Scientist: The target is shikimate kinase from Bizionia: MNIILLGYMTSGKSIIGQKLSQILEKPFQDLDDYIEIKENMSISDIFKTRGEIYFRKIESKHLSSFLQQKDVVMSLGGGTPCYGNNMALIKQQPDALSVYLNVSVAELGNRLFLNKASRPLVSHLVSQEEVTEFVGKHIFERLNFYNQANISVNGNKTPDEIVESIILKLV

The starting nanobody is: QVQLQESGGGLVQPGGSLRLSCAASGSPFGKNLMGWYRQAPGKQREPVAISTTGGITGYAEPVKGRFTISRDNAQNKVYLQMNSLKPEDTAVYYCWLYNFSLRTNSWGQGTQVTVSS

Structure prediction before any mutation:
Amino acid sequence: MNIILLGYMTSGKSIIGQKLSQILEKPFQDLDDYIEIKENMSISDIFKTRGEIYFRKIESKHLSSFLQQKDVVMSLGGGTPCYGNNMALIKQQPDALSVYLNVSVAELGNRLFLNKASRPLVSHLVSQEEVTEFVGKHIFERLNFYNQANISVNGNKTPDEIVESIILKLV
Amino acid sequence: QVQLQESGGGLVQPGGSLRLSCAASGSPFGKNLMGWYRQAPGKQREPVAISTTGGITGYAEPVKGRFTISRDNAQNKVYLQMNSLKPEDTAVYYCWLYNFSLRTNSWGQGTQVTVSS
Repeated sequence: MNIILLGYMTSGKSIIGQKLSQILEKPFQDLDDYIEIKENMSISDIFKTRGEIYFRKIESKHLSSFLQQKDVVMSLGGGTPCYGNNMALIKQQPDALSVYLNVSVAELGNRLFLNKASRPLVSHLVSQEEVTEFVGKHIFERLNFYNQANISVNGNKTPDEIVESIILKLV
Repeated sequence: QVQLQESGGGLVQPGGSLRLSCAASGSPFGKNLMGWYRQAPGKQREPVAISTTGGITGYAEPVKGRFTISRDNAQNKVYLQMNSLKPEDTAVYYCWLYNFSLRTNSWGQGTQVTVSS
């Protein structure tokens, strides 16, 4: 069974995925890393040289091949489920469980503000309130895709509690 | 270092029952997961049932309603009551423990369960 982690940026997909990988003794793989390997180019450079429309096209192509792996803990980019037919492709996977890491807007805003320098979408915003407002509007646009995951877990808990919640639903 | 010892496997007819036991020794204390995996011939090891220290349980779909996991935290034991056994349940059953503090997996040596008519 594949485990496919969805969620907004800073929801902790990599932290949770790595913990699940250790506990379940399955490899952890991130789609963005997979794309960068396949394209031999960073996602930042792909956006700069080829643009977003091109990136979303190759993202869907690589998502299709990425999902063919077996017994892997996978994390997707925050936008991946929201473009093209990607969420439908995720839902069609046999022997897979998609998991939405549902973190509150307030907590996501706090996490994103603390790391805003490394996040181009919010790096120009000055206050935590501005970042939290941006997150709320951005998530409102994406929620219909995230809510299509097979399960949703409370992502405001500690990483160990979140992982425990996921594992109990896998059995 | 946690060590796990299973017991209670054997041969049983379809529709019969078995109870597996697993004793944990060493330092299994603190927050953990305990449970049972199984491996049928020619197949990968798969989870069967899992229990938290607080007694919250999860079951694999093929065994729901037939198997019951329980824990004795005072004695560091976990049990698997297996009812309405089917030939498909034939496997080696492994006790498993994950310790959150040590971040370690521990496995028992396995106990054979055979369900045949």

Numbering runs sequentially along each chain. How does the nanobody sit?

Colleague: The structures and binding effects are all computed rather than measured, so they may be mistaken. It covers two helical stretches of the target and the adjoining loop residues. In CDR1, Lys31 forms a salt bridge with target Glu164, and Leu33 rests against Glu164 and Ile167. Framework Pro47 and CDR2's Ile50, Thr52 and Ile56 cover target Glu164, Leu168 and Val171. In CDR3, Trp96 and Tyr98 meet target Ile23, Phe100 meets Asp160, and Arg103 and Asn105 hydrogen-bond to Gln22.

Scientist: What does G58S do in CDR2?

Colleague: It is predicted to boost binding. Glycine only grazes target Leu168 and Val171. Serine nestles against both and hydrogen-bonds to the Leu168 backbone, which probably explains the gain. This mutant becomes the best design so far.

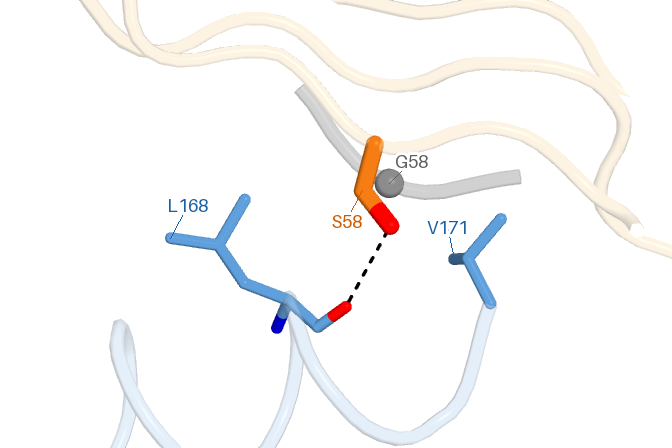
G58S beside target Leu168 and Val171, with the old side chain gray, the new one orange and target residues blue. Each close-up shows one of several predicted models, with close polar atoms joined by dashes; the discussion ignores those that don't recur across predictions.

Scientist: And L33Q in CDR1?

Colleague: That mutant is a far poorer predicted binder, with no reliable placement on the target. Leucine lies against target Glu164 and Ile167, and a polar amide likely suits the greasy isoleucine badly. Leu33 stays.

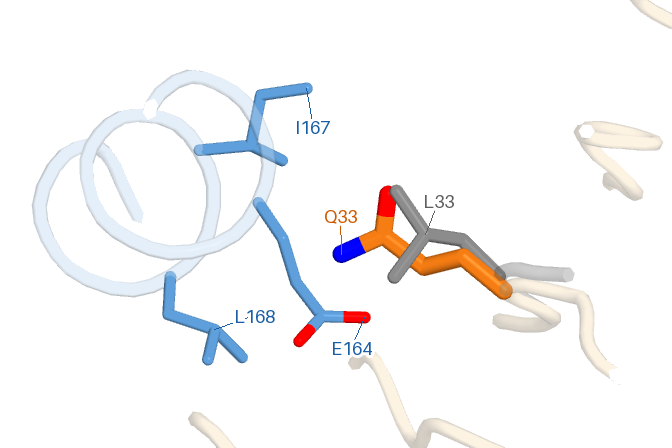
L33Q laid onto the earlier pose, with target Glu164, Ile167 and Leu168.

Scientist: What about M34V/I50V/S58N, across CDR1 and CDR2?

Colleague: Together they are predicted to boost binding, and all carry forward. Position 34 has no lasting contact either way. Val50 reaches target Ile167 as well as Val171, and Asn58 keeps the bond to the Leu168 backbone, though with less packing. The binder's Lys31 loses its salt bridge, while its Thr53 gains hydrogen bonds to target Glu164. That exchange may help, but no single change can take the credit.

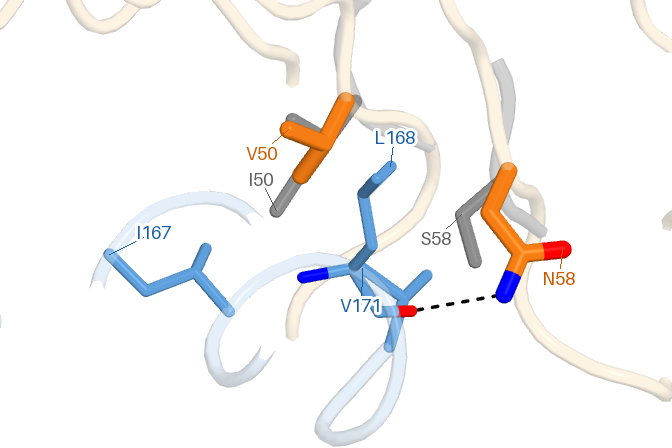
S58N and I50V with target Ile167, Leu168 and Val171.

Scientist: How does I56R/T57S/W96N/F100N fare, in CDR2 and CDR3?

Colleague: It is a poorer predicted binder and is set aside. The nanobody adopts a different pose. Position 56 leaves target Leu168, its arginine lying against Phe28 and forming salt bridges with Asp30 and Asp33. Position 57 loses its faint touch on Leu168. Asn96 brushes target Asn40 and Asn100 bonds to Ser42, whereas the aromatics covered Ile23, Asp160, Val163 and Glu164. The new polar contacts apparently don't repay what is lost.

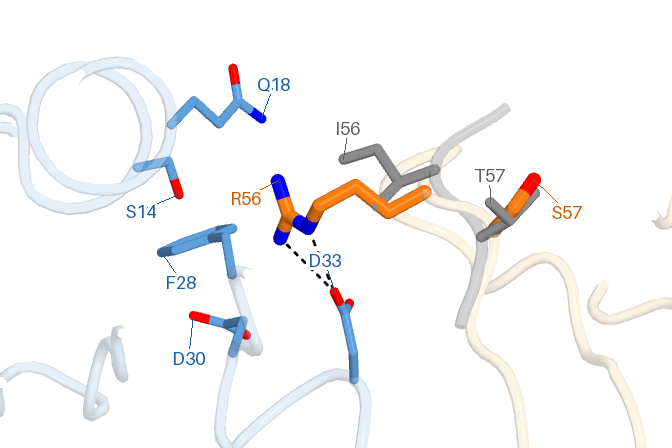
I56R and T57S, with the old binder laid onto the new pose, near target Phe28, Asp30 and Asp33.

Scientist: What does R103K do in CDR3?

Colleague: Predicted binding is essentially unchanged. Arginine sits near the like charge of target Lys19, while lysine just skims Gln22. Any relief from repulsion seems too small to matter, so Arg103 stays for now.

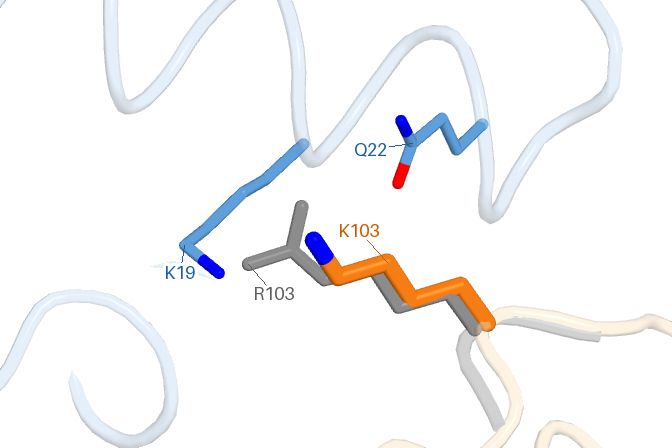
R103K with target Lys19 and Gln22.

Scientist: And L33F?

Colleague: It is predicted to diminish binding sharply, and no dependable pose emerges. Phenylalanine is hydrophobic too, so I infer that its ring is too large or the wrong shape for leucine's place against target Ile167.

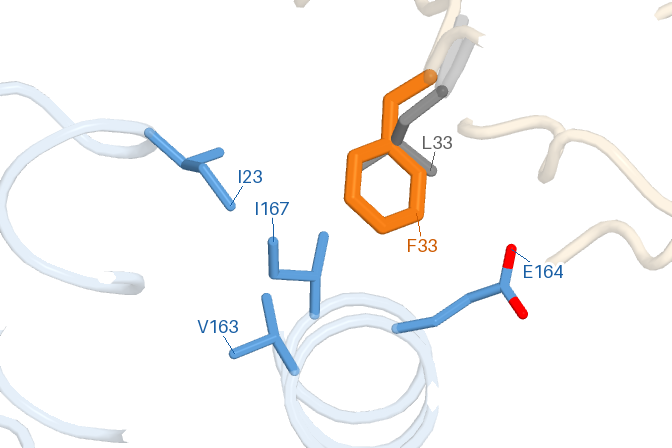
L33F with target Ile23, Val163, Glu164 and Ile167.

Scientist: What about I56L in CDR2?

Colleague: The predicted binding is about the same. Either isomer lies against target Leu168, suggesting that exact shape matters little here. The binder's Tyr98 loses a hydrogen bond to target Gln22 without evident cost. The change isn't kept.

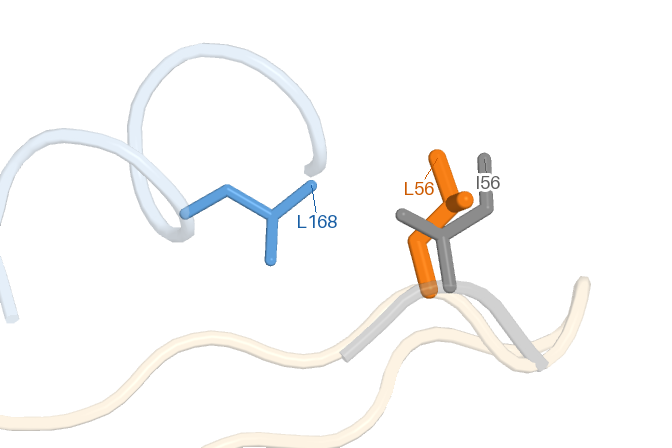
I56L with target Leu168.

Scientist: And F29V/I56S/N99D/R103K, spanning all three CDRs?

Colleague: This is a better predicted binder and becomes the best design so far. The contacts don't explain why. Positions 29 and 99 have no persistent contact before or after, and Ser56 gives up most of the packing against target Leu168. Lys103 avoids target Lys19, but that change alone made no difference. The binder also loses Phe100's contact with target Val163 and Trp107's hydrogen bond to Glu25.

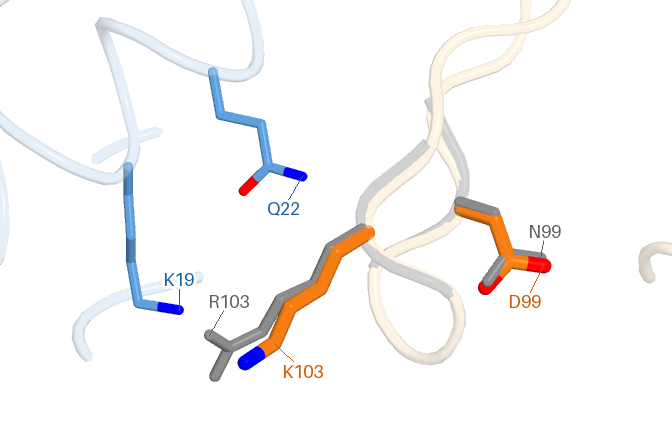
R103K and N99D with target Lys19 and Gln22.

Scientist: How about L33F/T53S/T57S/Y98D?

Colleague: These are predicted to diminish binding greatly, leaving no trustworthy pose. Beforehand, Thr53 bonds to target Glu164, Thr57 grazes Leu168 and Tyr98 covers Ile23, an unpromising neighbour for aspartate. L33F was very damaging alone, so it could account for the whole result.

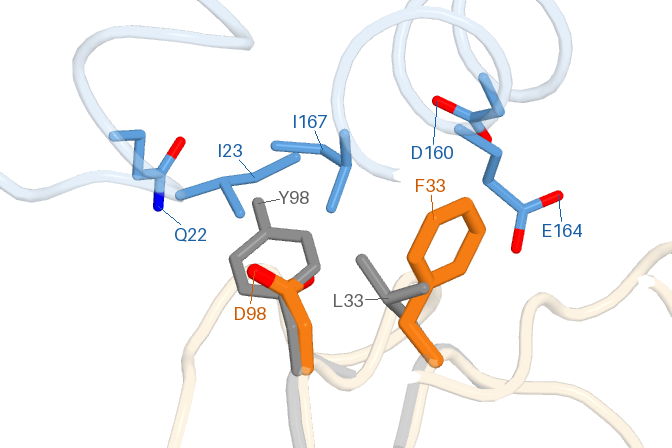
L33F and Y98D laid onto the earlier pose, with target Ile23, Glu164 and Ile167.

Scientist: What happens with L33R/T52S/W96L?

Colleague: It is a much poorer predicted binder, and its placement is uncertain. Arginine puts a charge where leucine meets target Ile167. Serine removes a methyl from the residue touching Glu164 and Leu168, and Leu96 offers Ile23 less surface than tryptophan. Any of these might contribute.

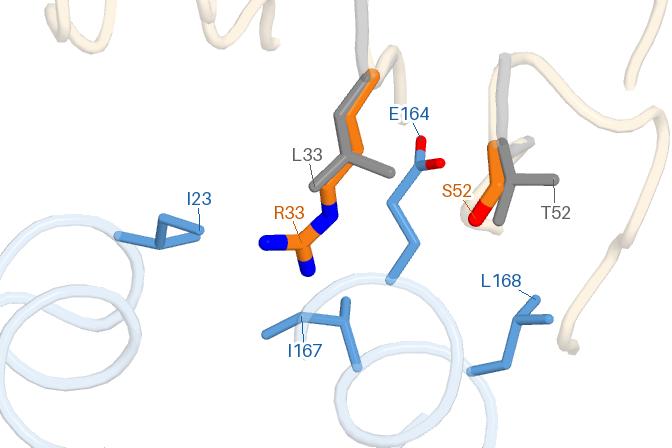
L33R and T52S laid onto the earlier pose, with target Glu164, Ile167 and Leu168.

Scientist: And V50E/T53P/T57A/Y98L?

Colleague: Predicted binding is greatly diminished, with no settled pose. Glutamate brings a charge to the contact with target Val171, and proline has neither the backbone NH nor the hydroxyl that Thr53 can offer Glu164. Tyr98's ring over Ile23 goes too, as does Thr57's light touch on Leu168. Their effects can't be separated.

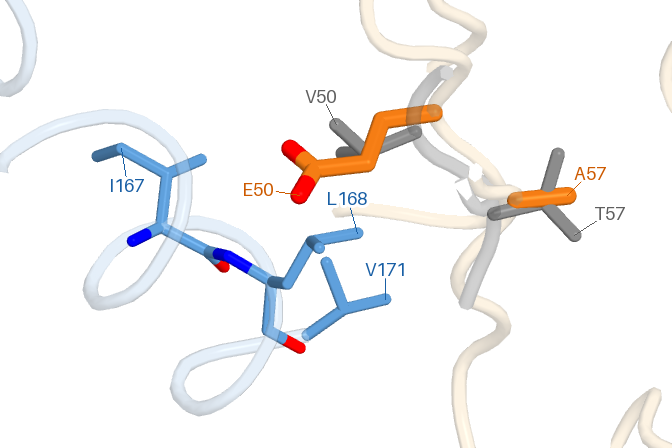
V50E and T57A laid onto the earlier pose, with target Ile167, Leu168 and Val171.

Scientist: What about L33N/Y59H/Y98N/F100L?

Colleague: The mutant is a far poorer predicted binder and can't be placed with confidence. Asparagines replace the side chains covering target Ile167 and Ile23, plausibly weakening both hydrophobic contacts. Phe100's ring against Asp160 and Glu164 is also gone, while CDR2's Tyr59 had only brushed Val171.

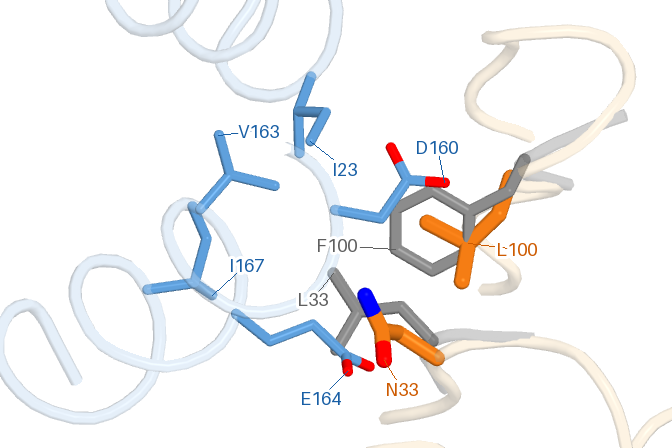
F100L and L33N laid onto the earlier pose, with target Asp160, Glu164 and Ile167.

Scientist: How does L33I/S56I/N58G do?

Colleague: It comes out about level in predicted binding, so it isn't adopted. Ile33 keeps the contact with target Ile167 and adds Glu164, consistent with a need for a leucine-sized aliphatic group. Ile56 regains packing against Leu168, while Gly58 loses the bond to that residue's backbone. Gains and losses may cancel.

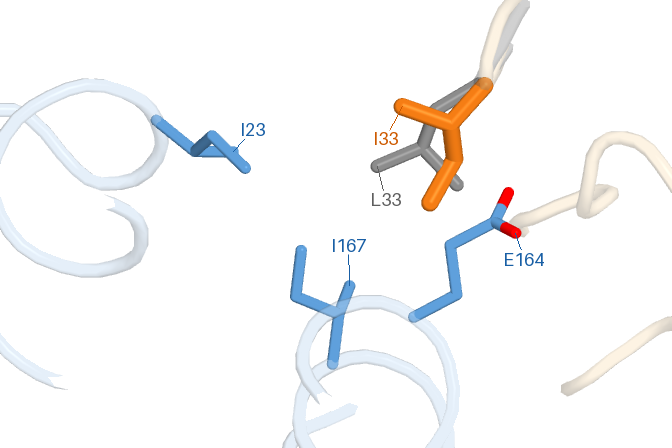
L33I with target Ile23, Glu164 and Ile167.

Scientist: And L33G/N58E/Y98L/N105D?

Colleague: That combination is predicted to diminish binding severely, and no credible pose remains. Glycine removes the side chain against target Ile167, and Leu98 replaces the ring on Ile23. Asn58 and Asn105 bond to the target backbone at Leu168 and Gln22. Their acidic replacements can't normally donate side-chain hydrogen bonds, which may add to the damage.

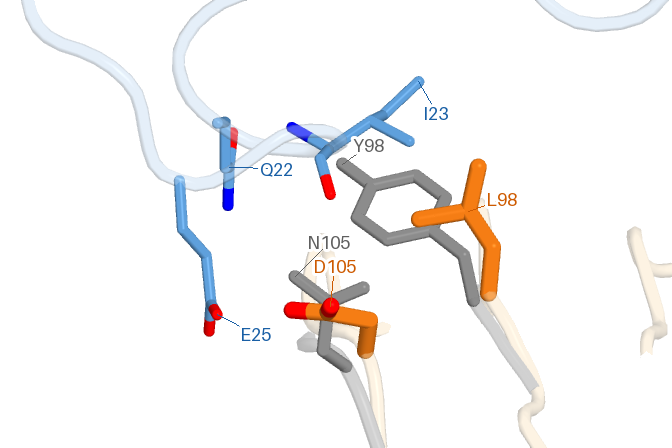
Y98L and N105D laid onto the earlier pose, with target Gln22, Ile23 and Glu25.

Scientist: What does N105M do in CDR3?

Colleague: It makes a poorer predicted binder. Methionine loses the bond to the target's Gln22 backbone and only skims Gln22 and Ile23. The binder's Trp96 also comes off Ile23, although Leu33 and Val50 pick up contacts. Asparagine may help seat CDR3, and it stays.

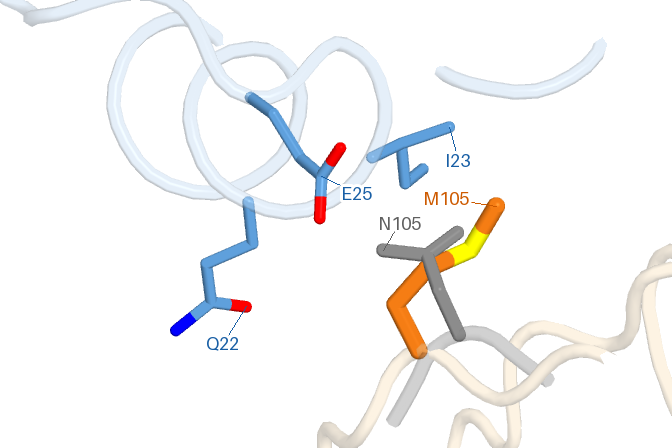
N105M with target Gln22, Ile23 and Glu25.

Scientist: And Y98W/K103R/N105H?

Colleague: This set is predicted to diminish binding. Trp98 touches target Gln22 as well as Ile23, and His105 bonds to the backbone of both while contacting Glu25. Arg103 returns near target Lys19, though that swap was neutral earlier. The contacts don't explain the loss, and having more of them is no guarantee of improvement.

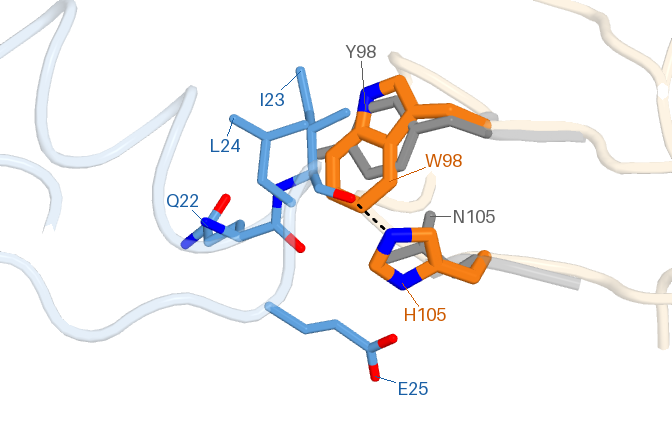
N105H and Y98W with target Gln22, Ile23 and Glu25.

Scientist: Which design is best overall?

Colleague: The one carrying F29V/M34V/I50V/I56S/G58N/N99D/R103K. It is a far better predicted binder than the start, with a confidently modelled interface.

Its sequence is: QVQLQESGGGLVQPGGSLRLSCAASGSPVGKNLVGWYRQAPGKQREPVAVSTTGGSTNYAEPVKGRFTISRDNAQNKVYLQMNSLKPEDTAVYYCWLYDFSLKTNSWGQGTQVTVSS

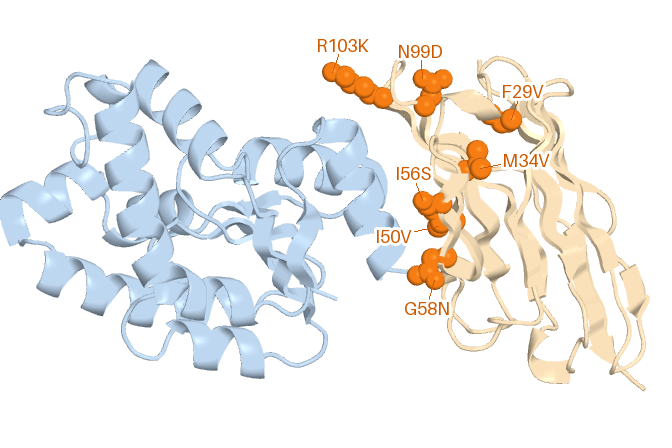
The whole final complex, with the target pale blue, the binder pale orange and side chains that differ from the start as orange spheres.

Scientist: So what does this target want from a binder?

Colleague: The predictions favor hydrophobic cover with well-placed hydrogen bonds around it. Binder position 33 suits leucine, or apparently isoleucine, against target Ile167. Pro47 and Val50 cover target Val171, and Thr52 meets Glu164 and Leu168. The aromatics Trp96 and Tyr98 cover target Ile23, and Phe100 meets Asp160 and Glu164, though their individual worth is untested.

For hydrogen bonds, the predictions favor Thr53 at target Glu164, serine or asparagine at 58 for the Leu168 backbone, and Asn105 for the Gln22 backbone. Positions 56 and 103 tolerate some variation. Avoid glutamine or phenylalanine at 33 and methionine at 105. Be wary of putting charged or small polar residues on the hydrophobic contacts at 33, 50, 96 and 98, since every combination doing so is a poorer predicted binder.